The surface this nanobody covers is built from two helices, the strands beside them and short connecting loops. It belongs to an ArnR1-like winged helix-turn-helix domain-containing protein from Candidatus Thermoplasmatota, and it offers a small nonpolar patch bordered by charged side chains.

Target sequence: MARRYRTKVTLYYEILRSVRDRGAAQPTRIMYDVNLPYSKLKEMLEEMVSKGLLAERREGKSVEYSITEEGLRLLVKLEDVLRSLRRLGLQV

Starting nanobody: QVQLVESGGGLVQAGGSLRLSCAASGSLSSSYRMGWYRQAPGKQRELVAAIARSGLMDYADSVKGRFTLSRDNAKNTVYLQMNSLKPEDTAVYYCNVTDRRAYWGQGTQVTVSS

Predicted starting complex, target first:
């Protein structure tokens, strides 16, 4: 499991990127990409859906997440900021 | 239901260009996202370029400045102009439409020889 502390902003970025990169993603795939325990990931996914950053779709027993337009806007901004910080040698 | 038809793939030498097209048919909402993903053998499928309903463009870092996505809303069609192609661009390219769920084309092979 990940022992490295990551801020909420970094976790939001990693989750948004995972979902965007896959087109749509089930929680198990997001867990793998982000290396988070299920209970923590579930909490964050529910929050991100409530904030309109992700959309949830349930079909039978399975659930998938996709990135919303607002989530994509945030992801693009975060990628730009993180790139700039890394270029300056700042740890993110 | 949504059906996607890709075309334009093929074999090209490094430094060359290809233009992919994808036409969507069926029941699309006015709020779909459309674009291209690719998958090389043994690798995870990755985003190449996509355009949101608003016109917001999303490009992978590896293709920025070389690939250009455009959309013809009247035909529900997106085009991917791929310039300055490199061997690492070799992959199966899949058209994608995301409208609360993801729809995928069958894929078109792009092979860039060195």
């Amino acid at each position: 499991m990940a022992r490295r502390y990551r801020t909420k902003v970094t976790l939001y970025y990693e989750i948004l990127r995972s979902v965007r990169d896959r087109g749509a993603a089930q929680p198990t795939r997001i867990m793998y990409d982000v290396n988070l325990p299920y209970s923590k990931l579930k909490e964050m996914l529910e929050e991100m859906v409530s904030k309109g950053l992700l959309a949830e779709r349930r079909e039978g027993k399975s659930v998938e997440y996709s990135i919303t337009e607002e989530g994509l806007r945030l992801l693009v901004k975060l990628e730009d900021v993180l790139r700039s910080l890394r270029r300056l040698g700042l740890q993110v | 239901q949504v059906q996607l038809v890709e075309s334009g793939g093929g074999l090209v030498q490094a430094g060359g260009s290809l233009r992919l097209s994808c036409a969507a048919s069926g029941s699309l909402s006015s709020s779909y996202r459309m674009g291209w993903y690719r998958q090389a053998p043994g690798k995870q499928r990755e985003l190449v370029a996509a355009i949101a309903r608003s016109g917001l463009m999303d490009y992978a870092d590896s293709v920025k400045g070389r690939f250009t996505l455009s959309r013809d809303n009247a035909k529900n069609t997106v085009y991917l102009q791929m310039n300055s192609l490199k061997p690492e661009d070799t992959a199966v390219y899949y058209c994608n439409v995301t409208d609360r769920r993801a729809y995928w084309g069958q894929g078109t092979q792009v092979t860039v020889s060195s």

Residues are numbered sequentially along each chain, not by an antibody scheme. Every structure and outcome here is a computed prediction rather than a laboratory measurement.

One target helix carries the nonpolar Leu72 and Val76 along with Glu69 and Arg73, and the other presents Arg20. At the start, the nanobody's CDR2 loop lies against the first helix, while its framework residues Tyr37, Gln44, Arg45, Leu47 and Trp104 meet the target from Arg20 to Gly23. CDR3 reaches the strands near target Arg57. Each candidate is made from the best design so far and compared with it.

## Candidate 1: Y32N

The modeled complex suggests that Y32N leaves binding about the same. Binder Tyr32, in CDR1, has no lasting contact with the target, and the asparagine only grazes target Glu69. The aromatic ring seems to contribute little here, and the starting design stays in place.

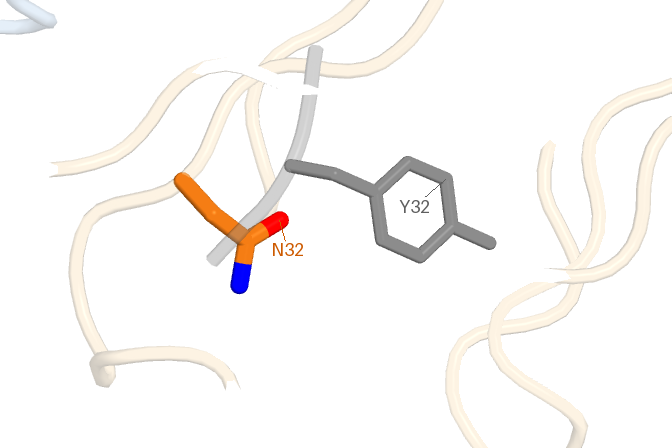
Y32N, with the old side chain gray and the new one orange; target residues are blue in close-ups, but none is near enough to be drawn here. Throughout, dashed lines are the polar contacts of just the one model drawn; only those that persist from model to model count as bonds in the text.

## Candidate 2: R53E/D58G/A102Y

Set against the starting design, R53E/D58G/A102Y is predicted to bind far less well. In CDR2, binder Asp58 originally forms a salt bridge with target Arg20 and rests against Leu72. Binder Arg53 in the same loop and Ala102 in CDR3 only brush target Glu69 and Ala24, respectively. The variant cannot be placed reliably on the target and is dropped. Losing the salt bridge is a plausible cause, but three simultaneous mutations leave the blame unassigned.

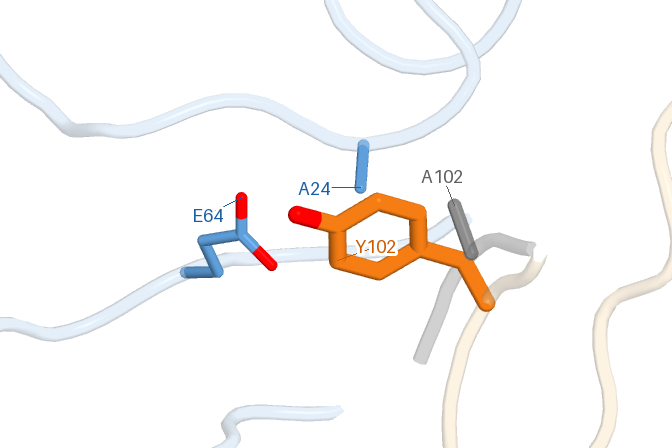
A102Y, with the variant laid onto the earlier design's pose, beside target Ala24 and Glu64.

## Candidate 3: D58N

One would expect D58N to bind more weakly than the starting design. Asparagine keeps roughly the shape of binder Asp58 but lacks the negative charge that pairs with target Arg20. The variant's pose is uncertain, so its contacts cannot be read. A penalty for so conservative a swap suggests that the charge matters, and aspartate stays.

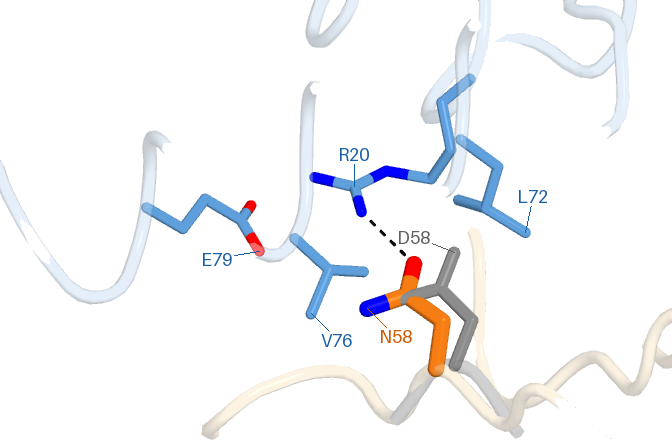
D58N with target Arg20, Leu72, Val76 and Glu79.

## Candidate 4: S54I/R100K/R101S

Per the model, binding moves downward after S54I/R100K/R101S. Binder Ser54, in CDR2, hydrogen-bonds to target Glu69 and Arg73, which an isoleucine side chain cannot do. In CDR3, Arg100 lightly touches target Arg57 and Ser66, while Arg101 lies against target Arg57 and forms a salt bridge with Glu59. No dependable pose emerges and the three effects cannot be separated. None of these mutations is kept.

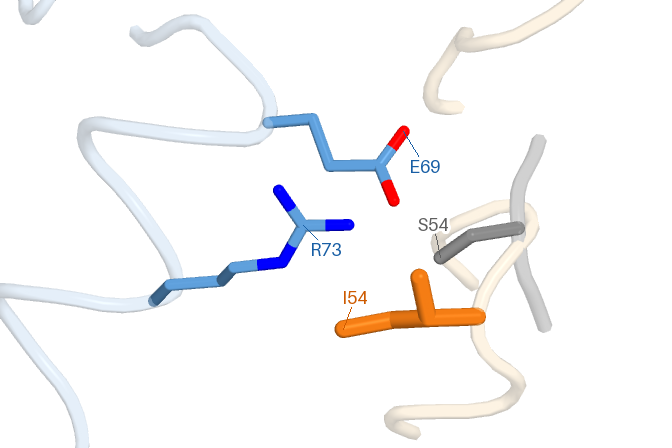
S54I with target Glu69 and Arg73.

## Candidate 5: R100Q

According to the model, R100Q probably does not alter affinity. Like the arginine it replaces, the binder's glutamine only skims target Arg57 and Ser66. Removing a positive charge near a target arginine might seem useful, but the two apparently meet too loosely for it to matter. Binder Asp58 gains some packing against target Arg20 without evident benefit, and the mutation is not adopted.

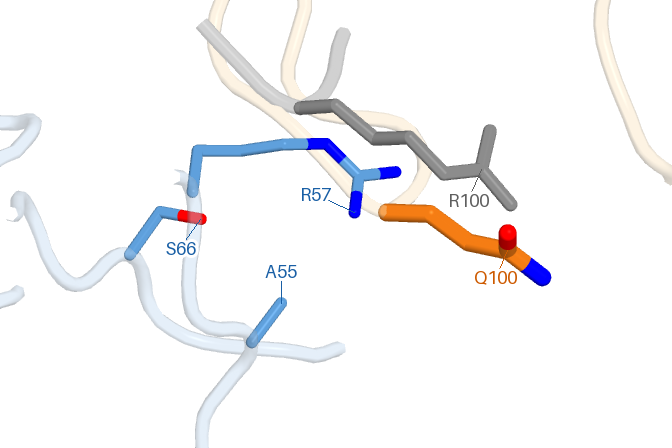
R100Q with target Ala55, Arg57 and Ser66.

## Candidate 6: R100G

The modeled complex suggests that R100G makes no real difference to binding. Glycine has glancing contacts with target Arg57 and Ser66, as arginine does, and also with Ala55. Elsewhere, binder Arg45 loses its hydrogen bond to the backbone of target Arg22. Since the whole side chain can go, position 100 appears to carry little of the interface. The starting design stands.

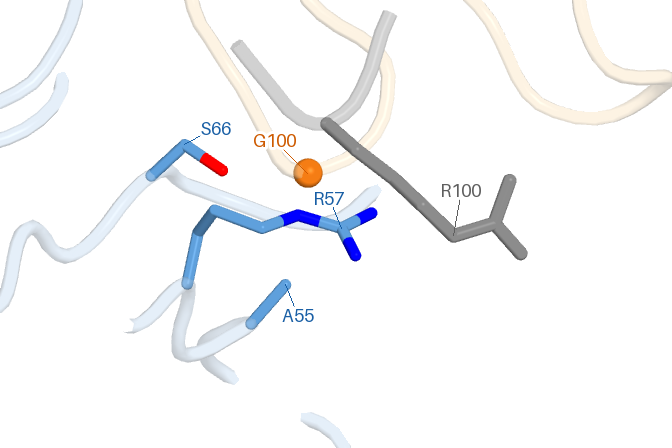
R100G with target Ala55, Arg57 and Ser66.

## Candidate 7: L56Y

When L56Y is set against the starting design, its predicted binding is far inferior. Binder Leu56, in CDR2, sits against target Leu72, one nonpolar side chain on another. With tyrosine there is no trustworthy placement of the binder. The longer, rigid ring and its polar hydroxyl may fit this spot poorly, and leucine is retained.

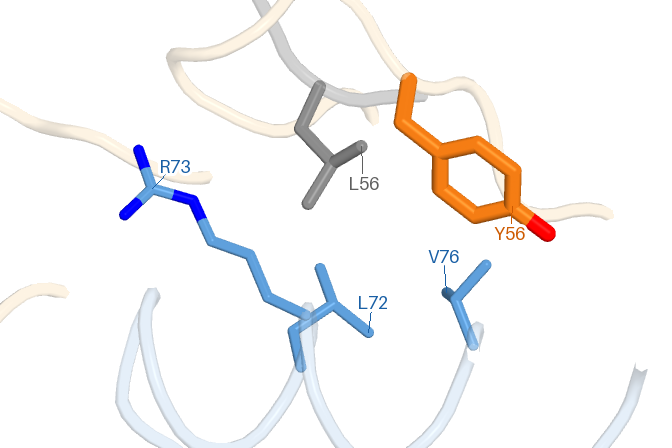
L56Y with target Leu72, Arg73 and Val76.

## Candidate 8: A52T

One would expect A52T to bind more tightly than the starting design. Binder Ala52, in CDR2, leans on target Glu69. Threonine preserves that contact and adds a hydrogen bond to the same glutamate, a natural use for a hydroxyl beside a carboxylate and a likely source of the gain. In the framework, Tyr37 gains a hydrogen bond to the backbone of target Gly23, while Arg45 loses its bond to target Arg22. A52T is carried forward.

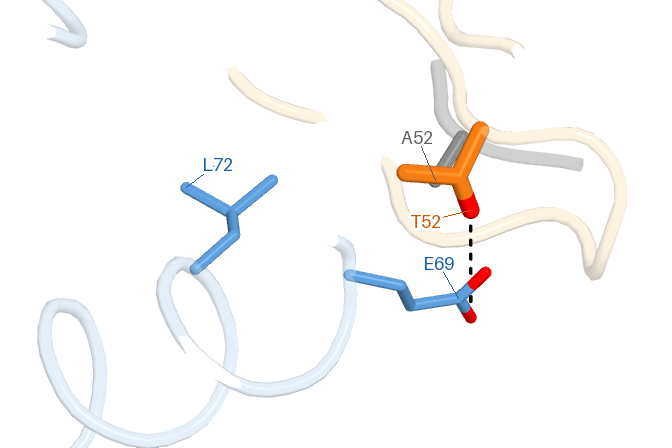
A52T with target Glu69 and Leu72.

## Candidate 9: R33L

Per the model, binding moves sharply upward when R33L is added. Binder Arg33, in CDR1, makes only faint contact with target Arg20, Ile67 and Leu72. Leucine settles against Ile67, Thr68, Glu69 and Leu72. It probably suits this partly nonpolar surface better, and it also removes a positive charge near target Arg20.

Neighboring contacts rearrange. Target Glu69 now takes hydrogen bonds from binder Ser31 and the backbone of Arg53, and loses those from the Thr52 and Ser54 side chains. Binder Leu56 reaches target Val76, while Tyr37 gives up its bond to target Gly23. A52T/R33L becomes the best design so far.

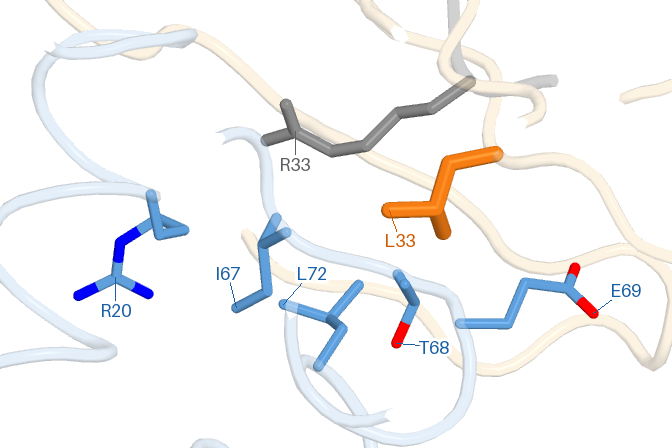
R33L with target Arg20, Ile67, Thr68, Glu69 and Leu72.

## Candidate 10: D58G

The model indicates that D58G probably lowers affinity. Binder Asp58 now pairs with target Arg20 and lies against Leu72 and Val76, though it is also near the like-charged Glu79. Glycine holds no stable contact. Binder Leu56 also loses its packing against target Leu72, while Leu47 gains some against target Asp21. As with D58N, the salt bridge seems worth more than any relief from repulsion, so aspartate remains.

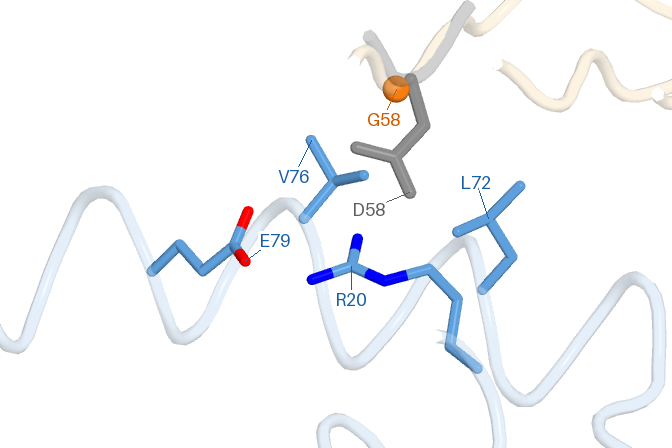
D58G with target Arg20, Leu72, Val76 and Glu79.

## Candidate 11: L33M

The modeled complex suggests that L33M loosens binding. The binder's methionine still meets target Ile67, Thr68 and Leu72 but not Glu69. That glutamate's hydrogen bonds revert from binder Ser31 and Arg53 to Thr52 and Ser54, and binder Leu56 slips off target Val76. Being nonpolar is apparently only part of the requirement, and leucine's branched shape may seat the loops better. Leucine stays.

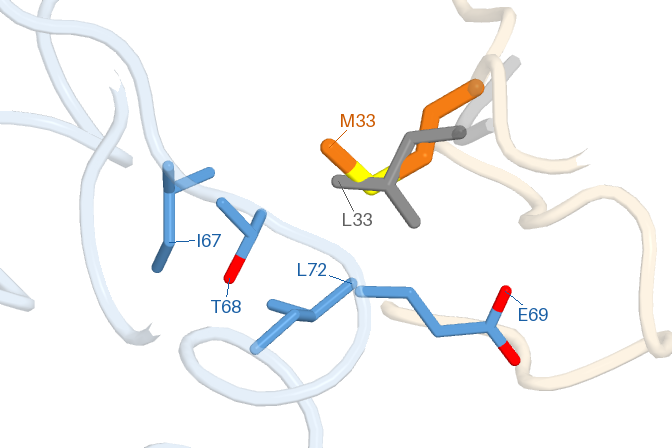
L33M with target Ile67, Thr68, Glu69 and Leu72.

## Candidate 12: S54R/L56E/R101K

Compared with the best design so far, S54R/L56E/R101K has inferior predicted binding. Binder Ser54 only grazes target Arg73, and arginine puts a like charge beside it. Binder Glu56 forms a salt bridge with Arg73 but gives up leucine's contacts with target Leu72 and Val76. Binder Lys101 leaves the like-charged target Arg57 and just brushes Ala55. A new salt bridge thus does not guarantee a gain, although no single mutation can be blamed. The set is discarded.

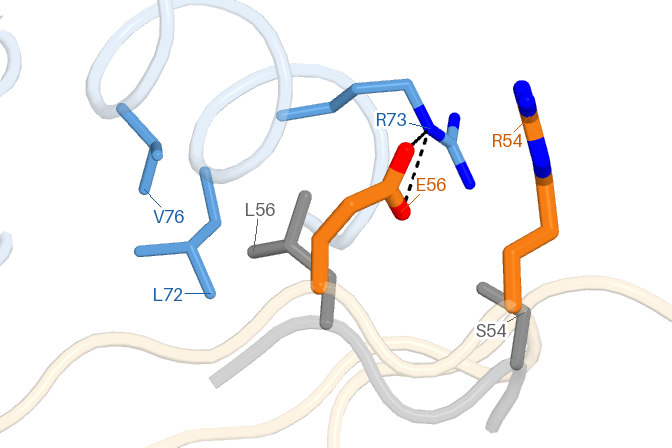
L56E and S54R with target Leu72, Arg73 and Val76.

## Candidate 13: Y32N/M57T/T98N

One would expect Y32N/M57T/T98N to bind more tightly than the best design so far. In CDR3, binder Thr98 scarcely reaches target Ser66 and Ile67, whereas asparagine hydrogen-bonds to the Ile67 backbone. Binder position 32 grazes target Glu69 before and after, and position 57, in CDR2, has no persistent contact either way. Binder Gln44 and Leu47 lose hydrogen bonds to target Arg22 and Asp21, and Leu56 comes away from target Leu72.

The new backbone bond is an attractive explanation, especially as Y32N alone looked neutral earlier, but T98N is not isolated. All three mutations are carried forward.

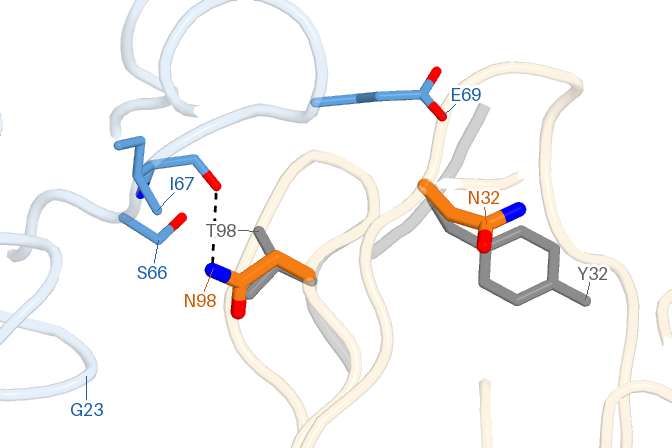
T98N and Y32N with target Gly23, Ser66, Ile67 and Glu69.

## Candidate 14: N98F

Per the model, binding falls steeply after N98F. The binder's phenylalanine presses against target Ala55, Ser66 and Thr68, but it cannot reproduce asparagine's hydrogen bond to the Ile67 backbone. This site seems to prefer a compact polar partner to added bulk, so Asn98 is kept.

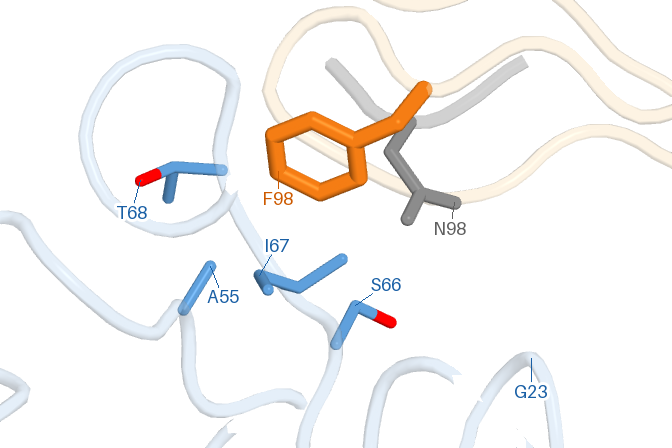
N98F with target Gly23, Ala55, Ser66, Ile67 and Thr68.

## Candidate 15: T52K

According to the model, T52K probably lowers affinity a great deal. Binder Thr52 rests on target Glu69. Lysine keeps that contact and reaches Leu72, but it makes no salt bridge with the glutamate and brings its charge close to target Arg73. Binder Leu56 and Asp58 both lose target Val76, although Leu47 regains its backbone bond with target Asp21. Repulsion and crowding are plausible causes, and threonine stays.

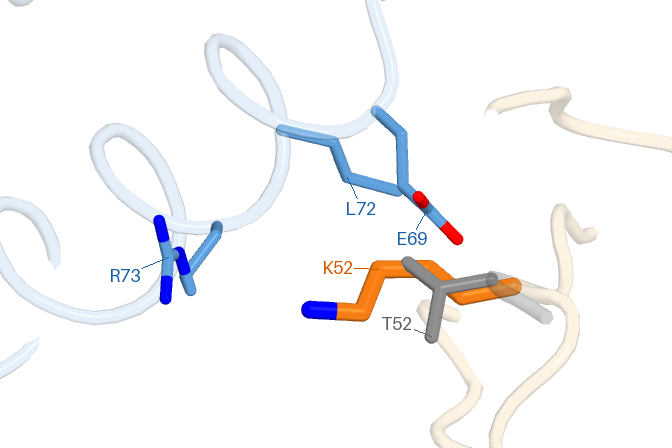
T52K with target Glu69, Leu72 and Arg73.

## Candidate 16: T52R

The modeled complex suggests that T52R weakens binding. The binder's arginine keeps threonine's contact with target Glu69 but also lies against the positively charged Arg73, and binder Leu56 again loses target Val76. Together with lysine, this implies that long, positive side chains are a poor match for position 52. The mutation is set aside.

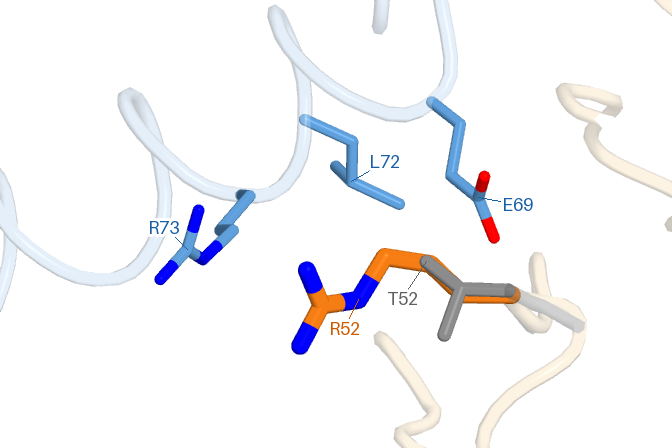
T52R with target Glu69, Leu72 and Arg73.

## Candidate 17: L33K

Set against the best design so far, L33K is predicted to bind much more weakly. Binder Leu33 now lies against target Leu72, and the lysine variant has no reliable pose. Placing a charge on a nonpolar surface is generally costly, a reading that also fits leucine's advantage over the original arginine. Leucine is retained.

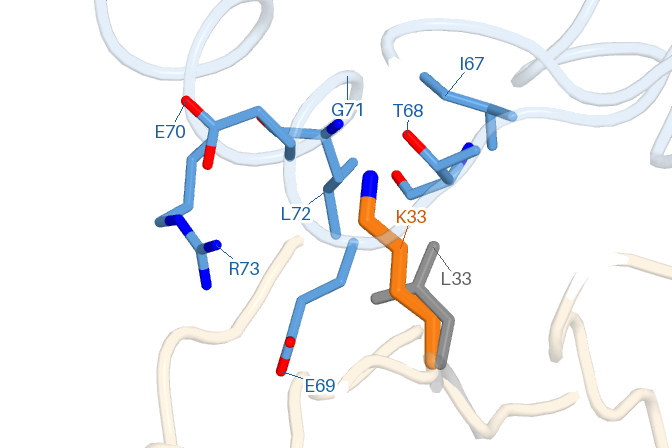
L33K, with the variant laid onto the earlier design's pose, beside target residues Ile67 through Arg73.

## Candidate 18: R53K

One would expect R53K to bind about as tightly as the best design so far. Binder Arg53 hydrogen-bonds to target Glu69 through its backbone, and lysine does the same. A swap that preserves both the charge and this bond presumably has little to disturb. Arg53 stays.

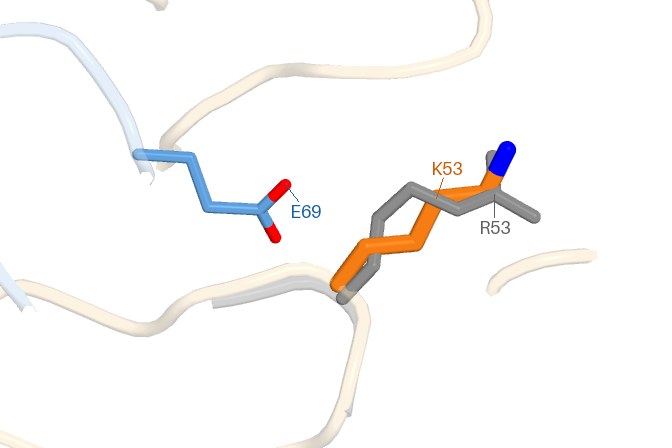
R53K with target Glu69.

## What this target wants

The best design overall carries Y32N/R33L/A52T/M57T/T98N. Its interface is modeled with confidence, and it is predicted to bind far better than the starting nanobody.

Final sequence: QVQLVESGGGLVQAGGSLRLSCAASGSLSSSNLMGWYRQAPGKQRELVAAITRSGLTDYADSVKGRFTLSRDNAKNTVYLQMNSLKPEDTAVYYCNVNDRRAYWGQGTQVTVSS

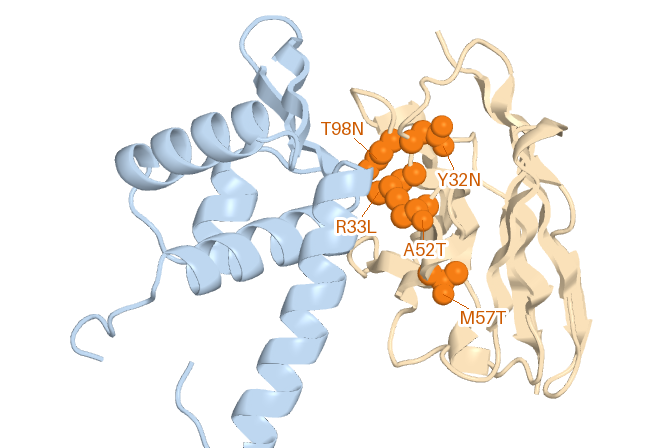
The whole final complex, with the target pale blue, the binder pale orange and the side chains that differ from the start as orange spheres.

The predictions favor a binder that covers target Leu72 and Val76 with moderately sized nonpolar side chains, here Leu33 and Leu56, and pairs target Arg20 with the negative charge of Asp58. Around target Glu69 they favor small polar residues: binder Thr52 rests against it, while Ser31 and the backbone at position 53 supply hydrogen bonds. At binder position 98, a compact amide reaches the backbone of target Ile67. Framework residues Tyr37, Arg45, Leu47 and Trp104 hold the target's Arg20 to Gly23 stretch, though no candidate tests them.

The predictions argue against a positive charge or methionine at binder position 33, long positive side chains at 52, tyrosine at 56, loss of the charge at 58 and phenylalanine at 98. Positions 32, 53 and 100 tolerate the single swaps tried, but gain nothing from them.